Client: What are we starting from, and how does it sit?

The target, a DUF4376 domain-containing protein from Rhizobiaceae: MLLKLKKDLTPIRDAALARIDREAEATRGIFMTLGSGQAMVYDQKRDEAENFMRDQDINHGEIPHLVAEAAMNQITLFDQAVIYLTMRQQWLTVSPMIEDRRLAAKAAVSLAMTPAEIEAAATVDWKLF

The starting design, a 63-residue minibinder: QKIKKIVLEFILILLYFLLIKNPNSEELQSIFAYFVTKLRNGDFEFTKEDRKIISDVIRKFLF

This is the structural model for those sequences.
């Protein structure tokens, strides 16, 4: 009797896939500050910060985001440029690491044949360093 | 003063990621140690020389 009752793995598998996506999103949140999800202007902020570091007497009309945000935060242009470049470097380093872990875990969950294998596949190490 | 500490912490994060990419750079190791010491000593003000060190690091290792 019990050998003929197979567990439907679909609910467990769906929950595992959703868990992986939630944990990846939470991990991304650690490395994104408020307003850091500014993908459209990310390259512009990077360019302004790099140009300022090349020439700290640069015309402020060439670095409008840097000037505006430094004034808003009440810090120097140098300080704001460091913040921009640090946030960019964090994202460039960690974004592909998180995505690789997410995709690998979801693939392993899809191939798992038992609840124990699904749970093992869904238990992701998000410690990137 | 809180914001200056935060900026120093960002500098250390930046240097950490540069060390990951350049693990054998004695220059980066020395600069990292210098700014760690600044953080430990509560020295959150950046001199002209400190800013030159960081801008030179950025130009050399990020560009």
């Amino acid at each position: 009797m019990l050998l003929k009752l197979k567990k439907d793995l679909t609910p467990i598998r769906d929950a595992a896939l959703a868990r992986i996506d939630r944990e990846a999103e939470a991990t991304r949140g650690i490395f994104m500050t408020l307003g850091s999800g500014q993908a459209m202007v990310y390259d512009q902020k990077r360019d302004e910060a790099e140009n300022f570091m090349r020439d700290q007497d640069i015309n402020h009309g060439e670095i409008p985001h840097l000037v505006a945000e430094a004034a808003m935060n009440q810090i120097t242009l140098f300080d704001q440029a460091v913040i921009y470049l640090t946030m960019r470097q964090q994202w460039l380093t960690v974004s592909p690491m998180i995505e690789d872990r997410r995709l690998a875990a979801k693939a392993a969950v899809s191939l798992a044949m038992t609840p124990a294998e699904i749970e093992a596949a869904a238990t992701v190490d998000w410690k990137l360093f | 003063q809180k914001i200056k500490k935060i900026v120093l912490e960002f500098i250390l994060i930046l240097l950490y990621f540069l060390l990951i990419k350049n693990p054998n750079s004695e220059e980066l190791q020395s600069i990292f140690a210098y700014f760690v010491t600044k953080l430990r000593n509560g020295d959150f003000e950046f001199t002209k020389e400190d800013r030159k060190i960081i801008s030179d690091v950025i130009r050399k290792f990020l560009f």

Consultant: The binder's first helix lies along the target from I75 to T93 and reaches F129. Its third helix and tail cover the target's E50, M53, R54, F78 and L85. All structures and effects here come from computer prediction, and no experiment confirms them. Each variant is compared with the parent, the best design so far.

Client: What does I20L do to the binder?

Consultant: Predicted binding is essentially unchanged. I20 has no stable partner, and leucine only grazes the target's F129. The parent stays.

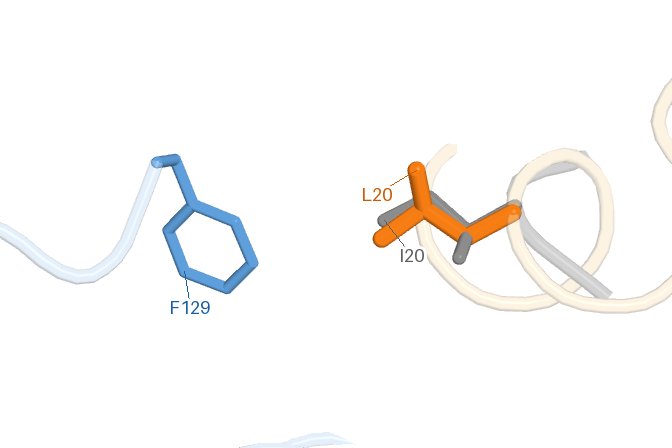
I20L near the target's F129, with the old side chain gray, the new one orange and target residues blue. Dashes in these pictures mark polar contacts in a single prediction; only those that persist from model to model count as bonds in the text.

Client: And L14D?

Consultant: It is predicted to impair binding severely. L14 rests against the target's T86 and Q89, whereas the aspartate variant has no reliable bound arrangement. Burying a charge in place of a hydrophobic side chain is probably too costly, so leucine remains.

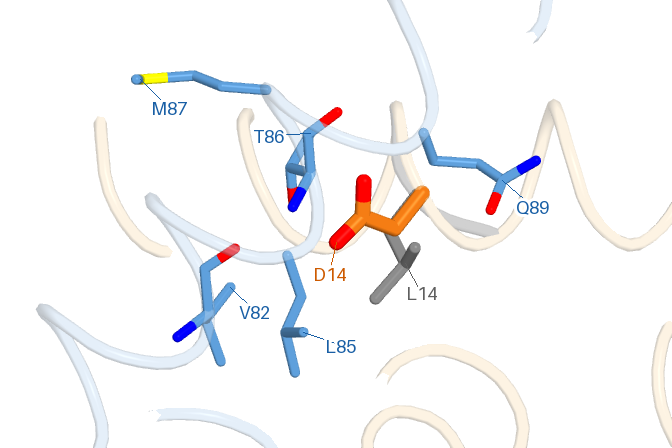
L14D laid onto the parent's pose, with target residues V82, L85, T86, M87 and Q89.

Client: What about R59L?

Consultant: The calculation disfavors it, and it is dropped. Arginine hydrogen-bonds to the backbone of the target's M53, while leucine lies against M53 and R54. The binder also shifts, gaining some contacts but losing those of its F10 and I13 with the target's T86, which may explain the cost.

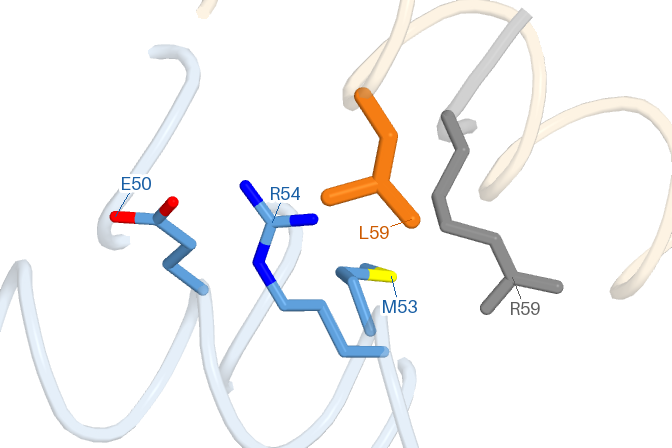
R59L beside target residues E50, M53 and R54.

Client: Suppose I13Q accompanies R59L?

Consultant: The pair leaves predicted binding about level, so the parent stands. I13 leans on the target's T86, while glutamine only brushes T86 and Q90. L59 again meets the target's M53 and R54, and the binder's L62 and F63 reach its L85. I13Q seems to offset R59L's penalty, though its own contacts don't show how.

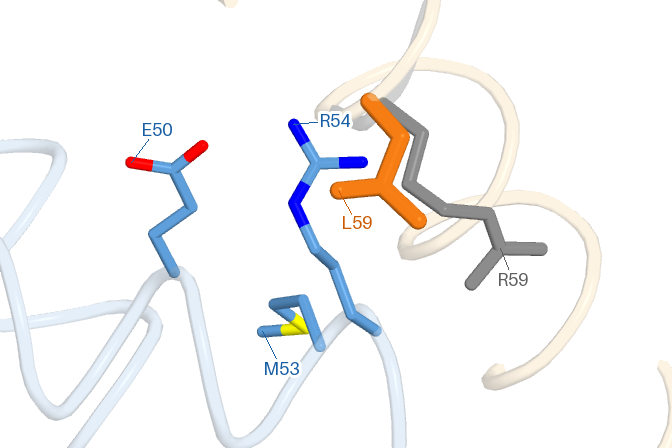
R59L in the paired variant, with target residues E50, M53 and R54.

Client: How does V7I fare?

Consultant: It is predicted to improve binding and becomes the parent. Valine touches the target's D79, and isoleucine, one carbon larger, also reaches I83. That hydrophobic contact plausibly outweighs the binder's I3 leaving the target's I75.

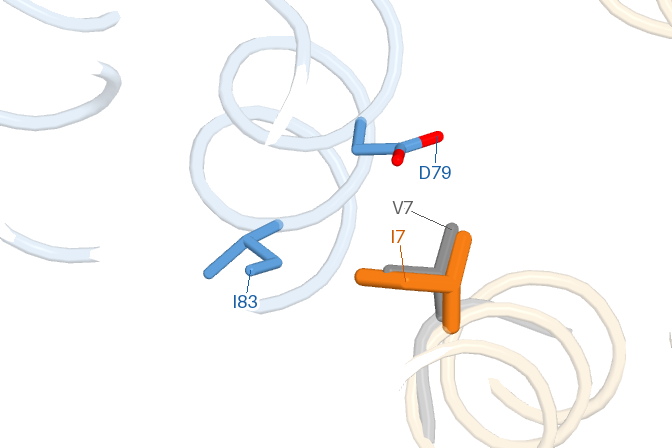
V7I with target residues D79 and I83.

Client: And I13T with F63D?

Consultant: The calculation strongly disfavors this variant, which is discarded. In the parent, I13 meets the target's T86, and F63 its E50 and R54. The variant cannot be placed with confidence. Aspartate might repel the target's E50, but either substitution could be responsible.

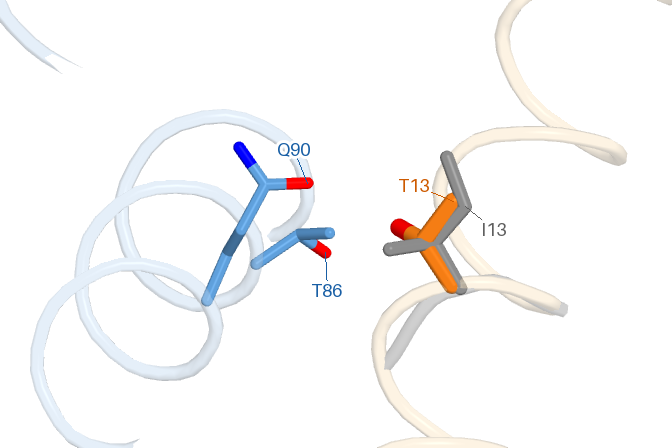
I13T laid onto the parent's pose, with target residues T86 and Q90.

Client: What of I58W with F63Y?

Consultant: Together they are predicted to diminish binding sharply, and neither is kept. I58 fits against the target's M53 and L85, where tryptophan may be too bulky. Tyrosine adds a hydroxyl to the ring beside the target's E50 and R54. With no dependable pose, their effects can't be separated.

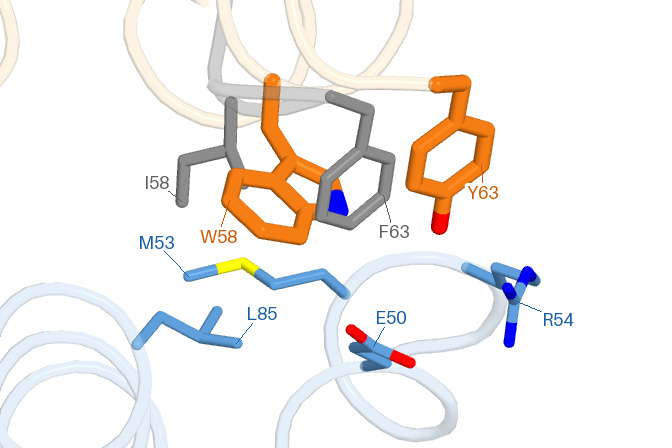
I58W and F63Y with target residues E50, M53, R54 and L85.

Client: How about I11V with Y16F?

Consultant: This pair is predicted to boost binding, and both carry forward. Shortening residue 11 loosens its contact with the target's V82, while residue 16 sheds its hydroxyl and stays against the target's F129. The binder's F17 also reaches the target's V94. Perhaps the helix seats better, but neither substitution can be credited alone.

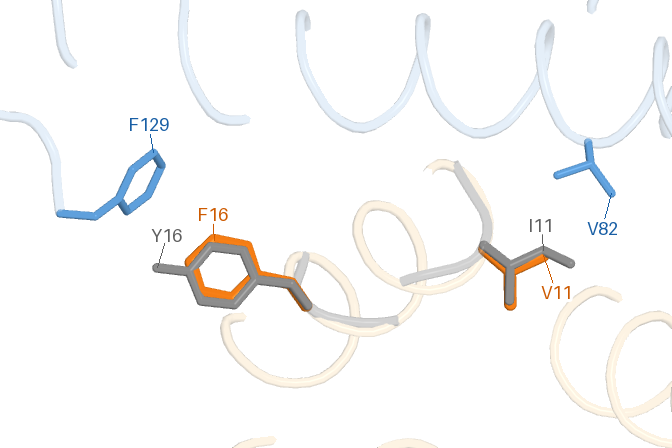
Y16F and I11V with target residues V82 and F129.

Client: What happens with F10Y and F63Q?

Consultant: The calculation finds little difference, so the parent holds. Tyrosine loses the target's M87 but keeps I83, T86 and the backbone hydrogen bond to T86. Glutamine merely skims the target's R46 and E50, where F63 covers E50 and R54. New contacts elsewhere, such as the binder's S55 with the target's M53, may compensate.

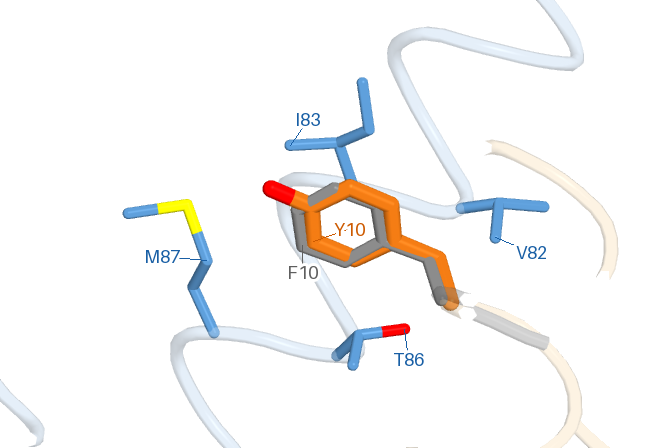
F10Y with target residues V82, I83, T86 and M87.

Client: And L62F with F63L?

Consultant: They are predicted to impair binding and are set aside. Residue 62 keeps the target's Q89 and adds L85, while residue 63 still meets its E50 and R54. These contacts don't explain the decline.

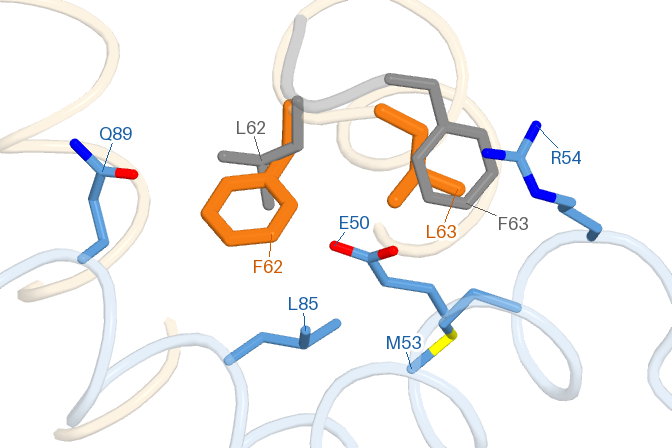
F63L and L62F with target residues E50, M53, R54, L85 and Q89.

Client: What about I7L with I58T?

Consultant: Predicted binding hardly moves, and the parent is retained. Leucine reaches the target's D79 and I83 just as isoleucine does. The smaller threonine keeps the target's L85 but loses M53, perhaps balanced by the binder's L62 also settling against L85.

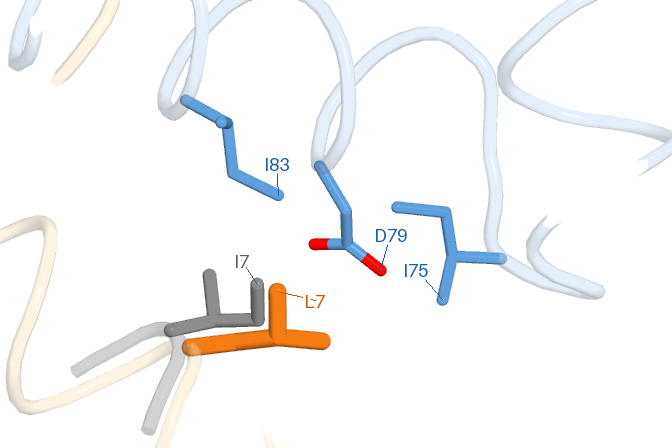
I7L with target residues I75, D79 and I83.

Client: And F17P with F63Y?

Consultant: This variant is heavily disfavored by the calculation, has no trustworthy pose and is dropped. F17 spans the target's Q90, T93, V94 and F129, and proline removes that ring and probably distorts the helix. Yet F63Y, beside the target's E50 and R54, appears in an earlier steep decline too, so it may contribute.

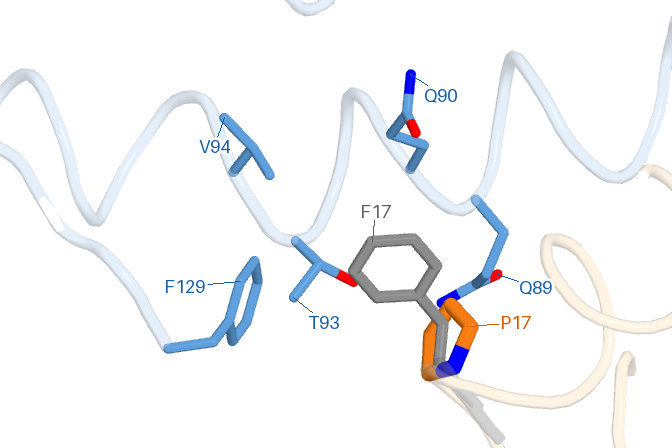
F17P laid onto the parent's pose, with target residues Q89, Q90, T93, V94 and F129.

Client: What does I20F with R59L give?

Consultant: The calculation favors it, making it the new parent. In this parent I20 touches only the target's F129, whereas phenylalanine extends to T93 and M97 as well. L59 again trades arginine's hydrogen bond for contact with the target's M53 and R54. Since R59L alone is disfavored in the starting design, the ring is the likelier contributor, though no variant isolates it.

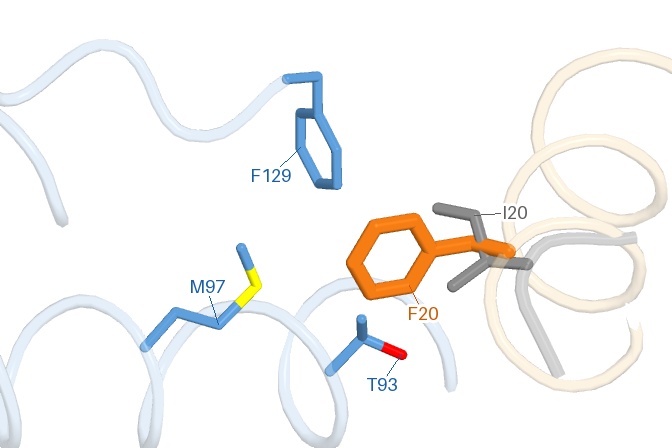
I20F with target residues T93, M97 and F129.

Client: How do F17V and L62T fare?

Consultant: They are predicted to diminish binding, so neither stays. Valine keeps the target's Q90 and T93 and adds Q89, but loses V94 and F129. Residue 62 moves from the target's L85 to Q89. Both give up hydrophobic partners, a plausible cause.

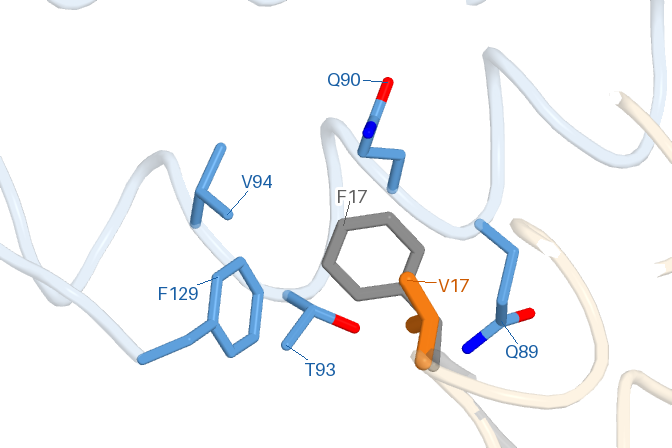
F17V with target residues Q89, Q90, T93, V94 and F129.

Client: And F10L with F46Y?

Consultant: The calculation disfavors the pair, and the parent stands. Leucine preserves F10's contacts with the target's I83 and T86. F46 scarcely reaches the target's F78, while tyrosine rests on it and hydrogen-bonds to D79. Those apparent gains leave the result unexplained.

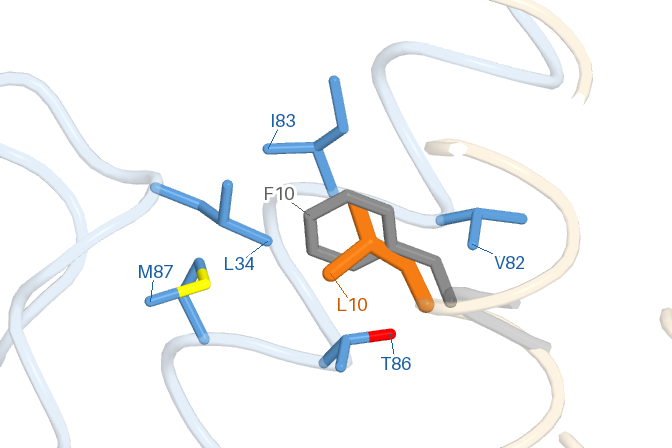
F10L with target residues L34, V82, I83, T86 and M87.

Client: What about F10R with R51F?

Consultant: These are predicted to impair binding and aren't adopted. R10 keeps the backbone hydrogen bond to the target's T86 but loses side-chain contact with I83 and T86, possibly because a charged group suits that surface poorly. Residue 51 meets the target's F78 either way, and the binder's S55 leaves the target's M53.

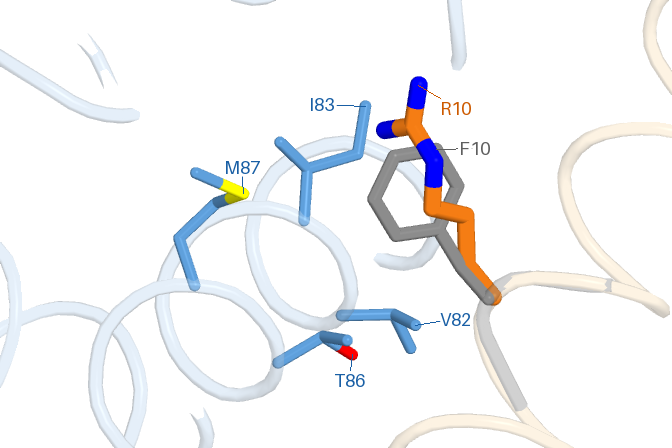
F10R with target residues V82, I83, T86 and M87.

Client: And F63Q alone?

Consultant: The calculation is indifferent, so F63 stays. Its ring lies against the target's R46, E50 and L85, while the glutamine variant makes a backbone hydrogen bond to R46. The ring appears dispensable here.

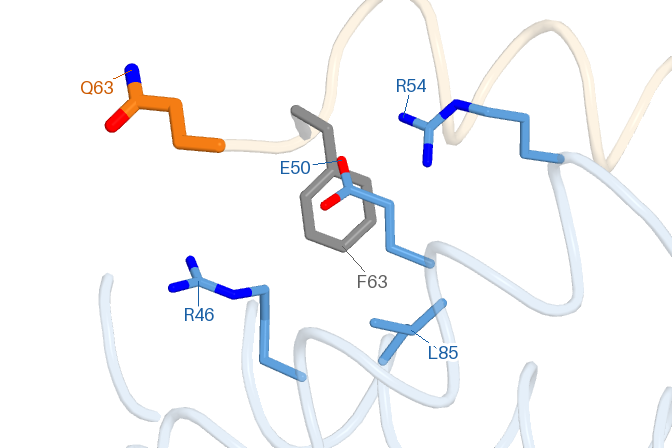
F63Q with target residues R46, E50, R54 and L85.

Client: Which design is best overall?

Consultant: The one carrying V7I, I11V, Y16F, I20F and R59L. It is predicted to improve binding greatly over the start, with a confidently modelled interface.

Its sequence: QKIKKIILEFVLILLFFLLFKNPNSEELQSIFAYFVTKLRNGDFEFTKEDRKIISDVILKFLF

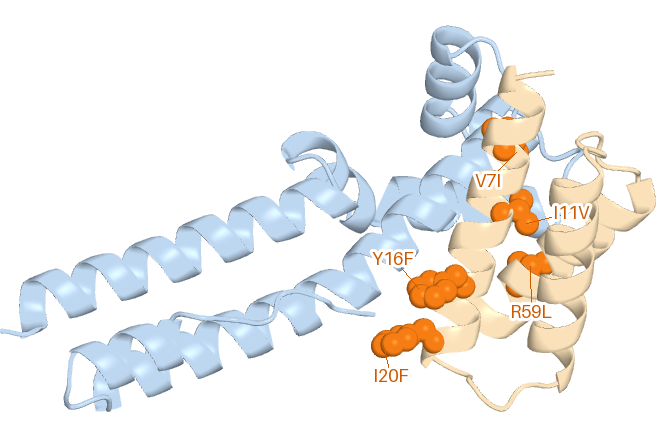
The final complex, with the target pale blue, the binder pale orange and side chains that differ from the start as orange spheres.

Client: So what does this target want from a binder?

Consultant: The predictions favor a hydrophobic face along the first helix. That means isoleucine, or perhaps leucine, at 7 to reach the target's I83, an aromatic at 10 over its I83 and T86, and leucine at 14 against its T86 and Q89. Phenylalanines at 16, 17 and 20 together cover the target's T93, V94, M97 and F129.

On the third helix, the favored design sets R51 and I54 against the target's F78, and aliphatic side chains at 58, 59 and 62 around its M53 and L85. Position 63 accepts phenylalanine or glutamine.

The clearest thing to avoid is aspartate at 14. The predictions also caution against arginine or leucine at 10, proline or valine at 17, tryptophan at 58, and aspartate or tyrosine at 63, though each appears only alongside another substitution.